A phenylalanine on the face of a helix, flanked by small hydrophobic side chains and acidic residues, marks the site on the target, a resolvase/invertase-type recombinase catalytic domain-containing protein from Streptomyces. The binder is a nanobody, numbered sequentially along its chain. Every structure and binding outcome described here is computed, not measured.

Target sequence: MRRRKLTFGLYADAEGLARVRSLVEDAVASGGARITTMSERPAADAYDFLAAQWAVEHPGQSSGARQPIELRVRLLCSLRTRRSLRKAVIEALCPEGTAPHTCHVPWSAA

Starting nanobody: DVQLVESGGGLVQAGGSLRLSCAASGFTFGNDLFYWGRQAPGKGREWVSGILVNTDSTAYASSVKGRFTISRDNAKNTLYLQMNNLKPEDTALYYCAKWDQSRGSGYYWGQGTQVTVSS

The two are predicted to dock like this:
Amino acid sequence: MRRRKLTFGLYADAEGLARVRSLVEDAVASGGARITTMSERPAADAYDFLAAQWAVEHPGQSSGARQPIELRVRLLCSLRTRRSLRKAVIEALCPEGTAPHTCHVPWSAA
Amino acid sequence: DVQLVESGGGLVQAGGSLRLSCAASGFTFGNDLFYWGRQAPGKGREWVSGILVNTDSTAYASSVKGRFTISRDNAKNTLYLQMNNLKPEDTALYYCAKWDQSRGSGYYWGQGTQVTVSS
């Protein structure tokens, strides 16, 4: 069990960010990990391409209060568990996986 | 191997035009976002324009809307950026990029092509 980090780029408003935080908490509650911190910052410098993704996927729609955000999750877990949690969060955000889709919360994960 | 090679940059006077090209290889077009970004000296990267390959849906940053046009040629596997009415603030290294959300972090980008707009 070691300290590990998950980093998500998001294009989110407050509601979208809250939903992603809840998805992370739910995935961790399934076992094998403990969240030590979960923090966010404005991240237009790193994730502005998610705004471009929103724009092409939602023609003619306002993005409202969405902004590029970096969500950083620090964990105590095994590497295998980190890999599983990352996959679980992505699958909950993007059920179709490899297919294009209309996202309310565009994302990037590391 | 995914490769993106930009060309068409140069020195141009304000009000002028340039057409940038991005030759792409090492992949099959699918559900990708292709995207032009730029980085001015001493500044962070910013997106300029994107195109979603499977629908041809396009988008533009507000600073370039109405002046720049993104397009692609599937037969040549090439992405273009037509830049009209160029301004000194458009001076930057322009790069094309491919983003595939399905891979989580499948972000590829080229070395870029320099555009310099003199007043």

Initially, the nanobody's Tyr35 and Trp99 rest against target Phe49, while its Leu33, Leu52 and Ala59 surround target Val56.

Swap in Gln101 to Arg and Ser105 to Asn, both in CDR3, and the nanobody ends up a stronger predicted binder. Where Gln101 only grazed target Gln53 and Glu57, arginine packs against both, forms a salt bridge with Glu57 and hydrogen-bonds to the backbone of target His101. Asn105 makes no lasting contact, so charge pairing is the likelier explanation, although neither substitution is tested alone. Both enter the working design.

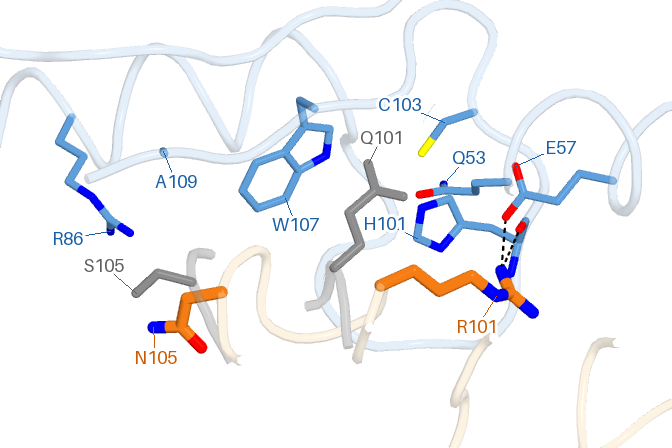
Gln101 to Arg and Ser105 to Asn, with old side chains gray, new ones orange, and target residues including Gln53, Glu57 and His101 blue. Only one of the repeated predictions is pictured each time, with dashes for its possible hydrogen bonds; only those that persist from model to model count as bonds in the text.

Introduced together into CDR3, Arg103 to Asp and Tyr107 to Pro are a neutral change for predicted binding. Aspartate gives up a marginal contact with target Trp107, and proline meets target Phe49 as tyrosine did. Target Asp48 trades hydrogen bonds with the binder's Tyr35 and Tyr95 for one with its Trp47 backbone. The pair is not kept.

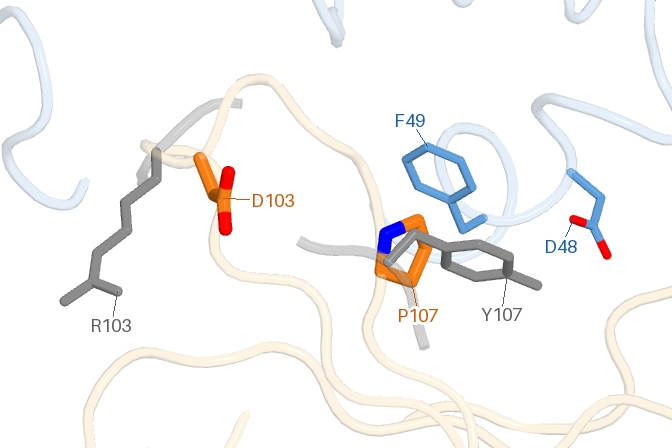
Arg103 to Asp and Tyr107 to Pro, with target Asp48 and Phe49.

The predicted effect of Leu52 to Arg, in CDR2, on binding is negative. Arginine gains a salt bridge with target Glu57 but abandons leucine's packing against target Val56, and binder Trp99 loses its hydrogen bond to target Gln53. The added charge apparently cannot repay these losses, and leucine stays.

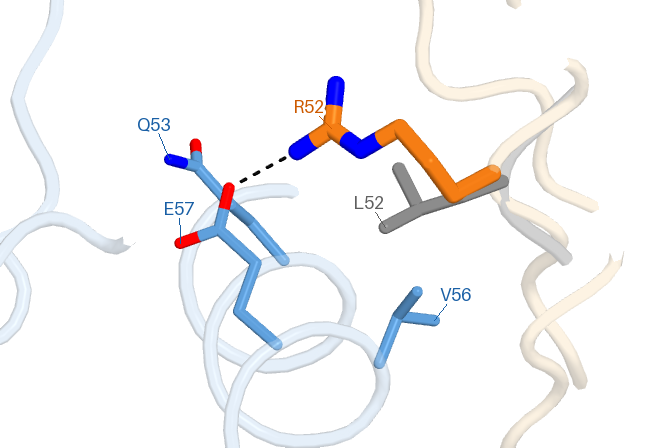
Leu52 to Arg, with target Gln53, Val56 and Glu57.

Applied to the working design, Val53 to Ile is predicted to be neutral for binding. Neither side chain at this CDR2 position engages the target steadily, which fits the result even though hydrogen bonds around target Asp48 rearrange. Valine is retained.

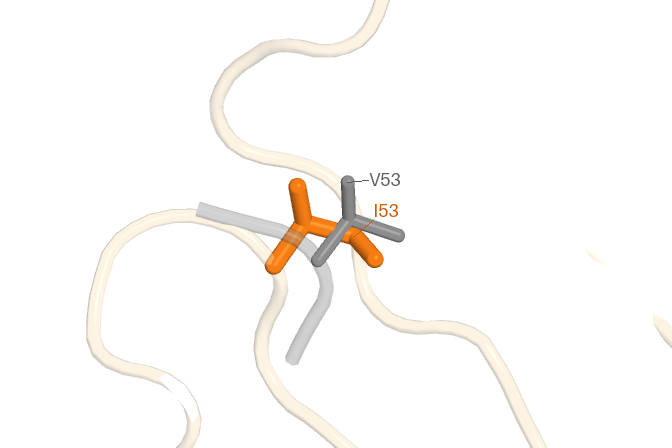
Val53 to Ile, with no target residue near enough to draw.

Change Tyr35 to Arg in CDR1 and the nanobody becomes a far weaker predicted binder. Tyrosine hydrogen-bonds to target Asp48 and lies against target Phe49 and Ala52. Arginine could in principle pair with the acid, but this design has no reliably modelled binding mode, so contacts cannot explain the drop. It is discarded.

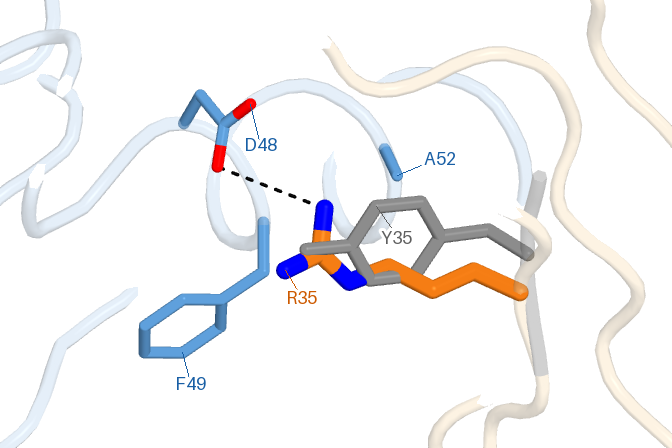
Tyr35 to Arg, with target Asp48, Phe49 and Ala52.

Introduced alone, Tyr107 to Pro is an improvement for predicted binding and joins the working design. Contact with target Phe49 persists, and the binder's Trp47 backbone replaces its Tyr35 as a hydrogen-bond partner of target Asp48. Proline may help by stiffening CDR3, though the contacts do not establish this. By comparison, Arg103 to Asp appears to have cancelled the benefit in the earlier pair.

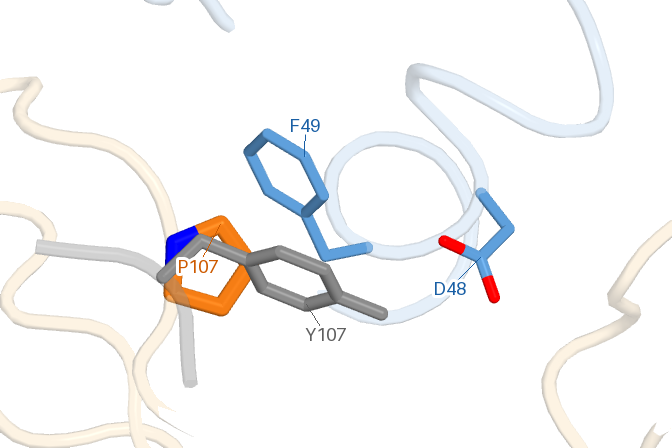
Tyr107 to Pro, with target Asp48 and Phe49.

The combined effect of Ala59 to Val in CDR2 and Arg103 to Val in CDR3 on computed binding is strongly negative. Val59 still meets target Ala55 and Val56, and position 103 remains peripheral, but binder Ser57 loses its hydrogen bond to the target Val56 backbone. The branched side chain at 59 may crowd this spot, although its role is not isolated. Neither substitution is kept.

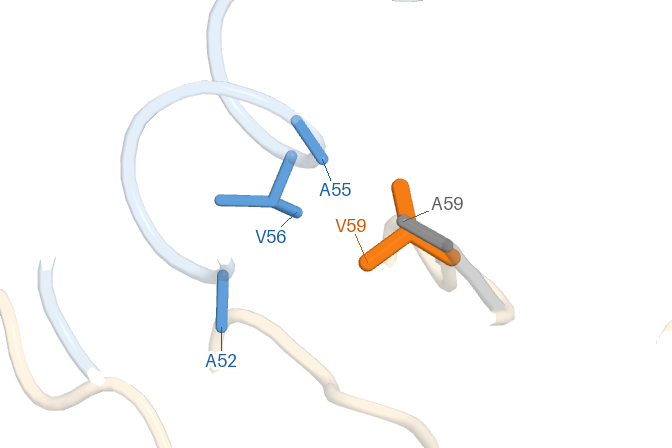
Ala59 to Val, with target Ala52, Ala55 and Val56.

Applied together, Leu33 to Ile in CDR1 and Ile51 to Phe in CDR2 are predicted to benefit binding, and both are carried forward. Isoleucine keeps leucine's contacts with target Gln53 and Val56 but releases Ala52, while position 51 still only skims the target. Binder Tyr35 recovers its hydrogen bond to target Asp48 and its packing against target Ala52, suggesting an indirect gain through better seating of the ring.

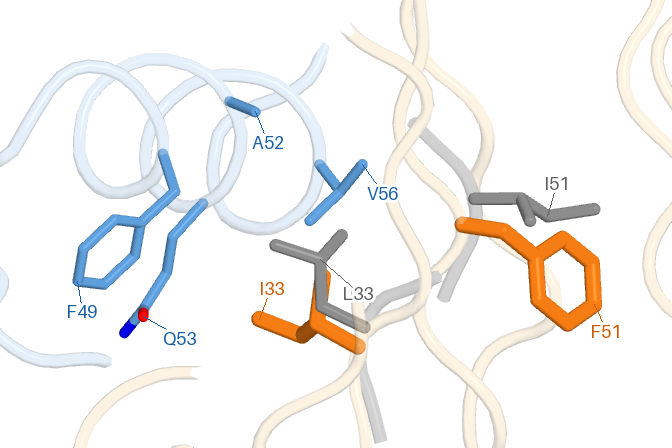
Leu33 to Ile and Ile51 to Phe, with target Phe49, Ala52, Gln53 and Val56.

Swap in Ser57 to Ile in CDR2 and predicted binding ends up far weaker. Isoleucine still touches target Val56 but has no hydroxyl to bond with its backbone, and the hydrogen bond from binder Tyr35 to target Asp48 also disappears. Covering a polar backbone group without satisfying it is probably costly, and serine stays.

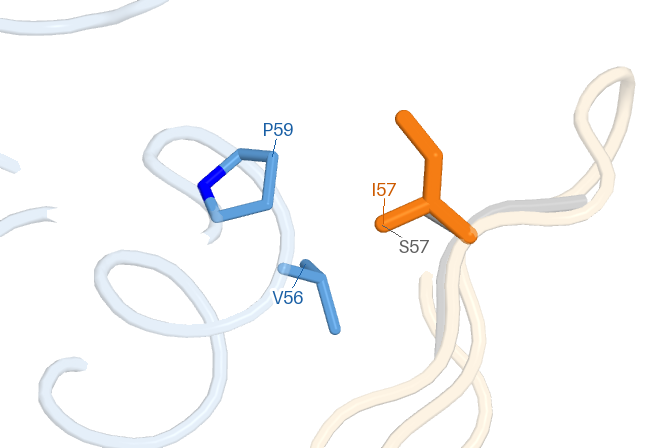
Ser57 to Ile, with target Val56 and Pro59.

Introduced into CDR3, Gly104 to Arg is a setback for modelled binding and is dropped. The glycine backbone hydrogen-bonds to Ser108 and Ala109 on a target strand. Arginine exchanges these bonds for packing and a hydrogen bond at target Trp107, which suggests that a side chain prevents the same close approach to the strand.

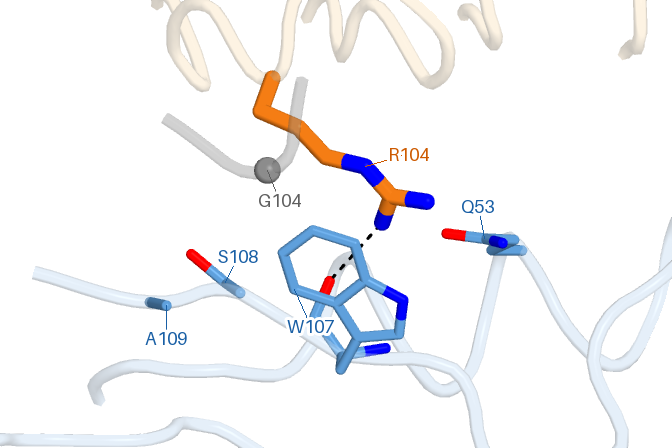
Gly104 to Arg, with target Trp107, Ser108 and Ala109.

The effect of Tyr35 to Trp with Gly104 to Pro on predicted binding is sharply negative. Tryptophan retains contact with target Phe49 but not Asp48 or Ala52. Proline, which has no backbone amide hydrogen to donate, loses the bonds to the target strand. Either change could account for the decline, and neither is adopted.

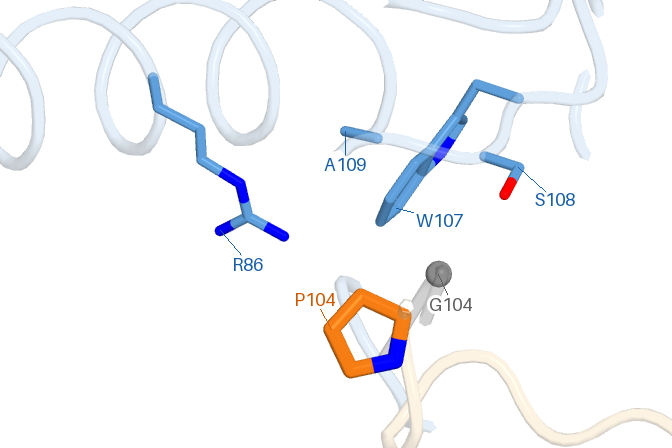
Gly104 to Pro, with target Arg86, Ser108 and Ala109.

Applied to the working design, Ala59 to Arg is predicted to be highly detrimental to binding. Arginine keeps alanine's contacts with target Ala55 and Val56 and reaches target Pro59, while binder Tyr35 loses its packing against target Asp48. These modest shifts do not explain so large a drop, though a long, charged side chain may fit poorly against this hydrophobic patch. Alanine remains.

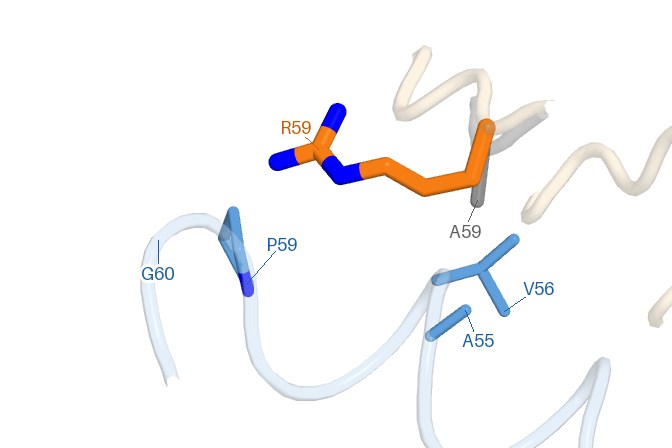
Ala59 to Arg, with target Ala55, Val56 and Pro59.

Combine Gly50 to Leu in CDR2 with Arg101 to Ser and the nanobody ends up a much weaker predicted binder. Leucine adds packing against target Ala52 and Val56, but serine forfeits the salt bridge with target Glu57. The binder's Ser57 and Gly104 also lose their hydrogen bonds to the target, perhaps because added bulk props the surfaces apart. The pair is set aside.

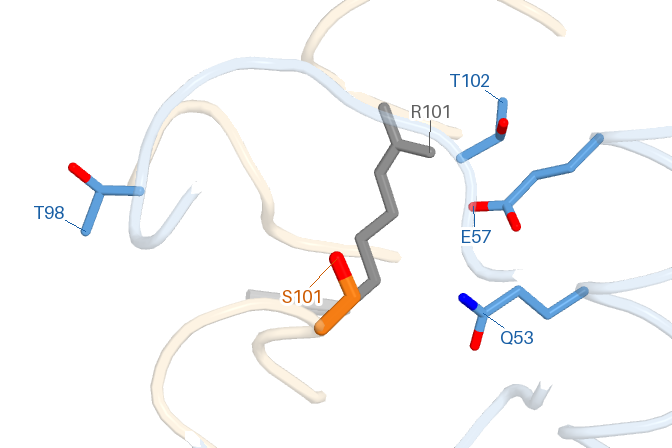
Arg101 to Ser, with target Gln53, Glu57, Thr98 and Thr102.

Introduced into the working design, Ser57 to Asn is a neutral change for computed binding. Asparagine preserves both the packing and the backbone hydrogen bond at target Val56. Set beside the isoleucine result, this suggests that hydrogen bonding matters more here than exact size. The working design keeps serine.

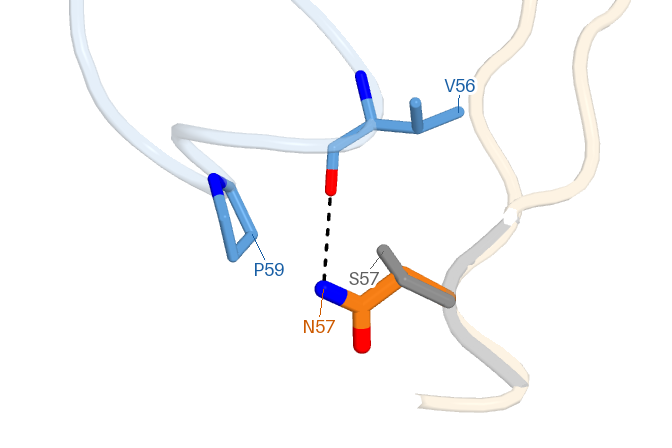
Ser57 to Asn, with target Val56 and Pro59.

The predicted effect of Tyr35 to Ile with Trp99 to Val, in CDR3, on binding is negative. Both smaller side chains still reach target Phe49, but their predecessors' hydrogen bonds to target Asp48 and Gln53 are gone, as is the salt bridge from binder Arg45 to target Asp48. Hydrophobic contact alone seems insufficient, and both aromatics stay.

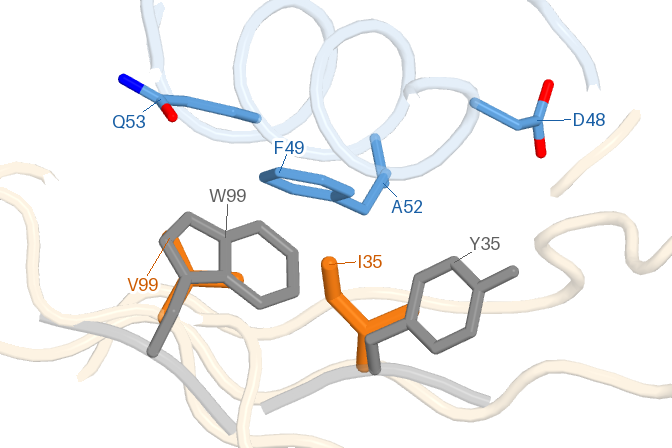
Tyr35 to Ile and Trp99 to Val, with target Asp48, Phe49, Ala52 and Gln53.

Applied together, Tyr35 to Met and Gly50 to Ile are predicted to be severely detrimental to binding and are not kept. Of tyrosine's partners, methionine retains only target Phe49. Isoleucine, like leucine before it, adds contact with target Ala52 and Val56 while binder Ser57 loses its hydrogen bond. That recurrence suggests crowding at position 50, although it is never changed alone.

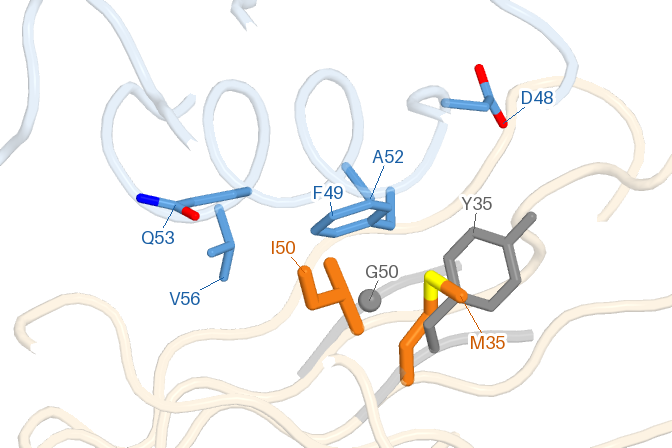
Tyr35 to Met and Gly50 to Ile, with target Asp48, Phe49, Ala52 and Val56.

Swap in Ile33 to Asn and Gly104 to Tyr and predicted binding ends up far weaker. Polar asparagine loses isoleucine's packing against target Gln53 and Val56, and tyrosine loses glycine's bonds to the target strand. The salt bridge between binder Arg101 and target Glu57 also breaks. The two contributions cannot be separated, and neither substitution is retained.

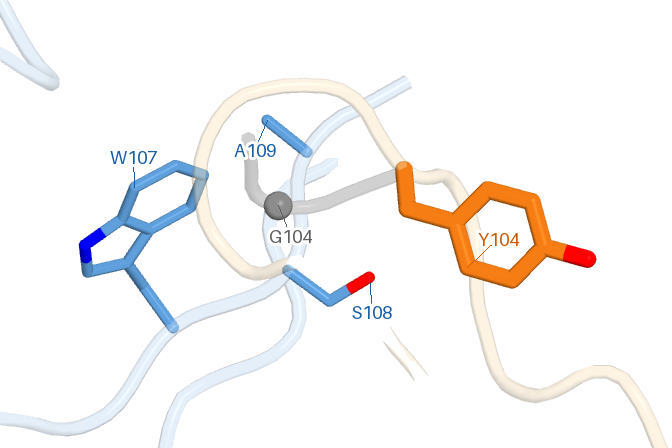
Gly104 to Tyr, with target Trp107, Ser108 and Ala109.

The best design overall carries Leu33 to Ile, Ile51 to Phe, Gln101 to Arg, Ser105 to Asn and Tyr107 to Pro. It has a confidently modelled interface and is predicted to bind far better than the starting nanobody.

Final nanobody: DVQLVESGGGLVQAGGSLRLSCAASGFTFGNDIFYWGRQAPGKGREWVSGFLVNTDSTAYASSVKGRFTISRDNAKNTLYLQMNNLKPEDTALYYCAKWDRSRGNGPYWGQGTQVTVSS

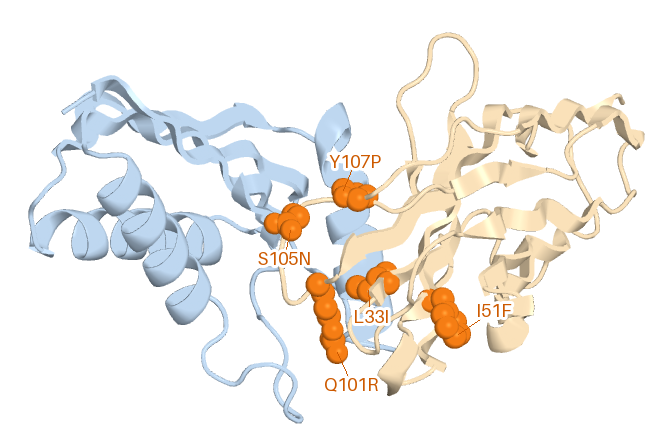
The final complex, with the target pale blue, the binder pale orange and side chains that differ from the start as orange spheres.

The predictions favor a binder that covers both hydrophobic centers of the target helix. Target Phe49 is met by the binder's Tyr35, Trp99, Pro107 and Trp109, with proline preferred to tyrosine at 107 and hydrogen-bonding aromatics at 35 and 99. Every design that replaces Tyr35 fares worse. Target Val56 is best served by aliphatic side chains at binder positions 33 and 52, alanine at 59, and serine or asparagine at 57 to bond with its backbone. Around this core, binder Trp47 covers the helix's alanines, binder Arg45 and Arg101 pair with target Asp48 and Glu57 respectively, and binder Gly104 lies against the target strand.

The predictions disfavor arginine at binder positions 35, 52 or 59, a purely hydrophobic side chain at 57, and replacement of Gly104. On the evidence of paired substitutions, bulk at 50 is also best avoided. Added contacts tend not to improve predicted binding when they displace the hydrogen bonds to the target's backbone.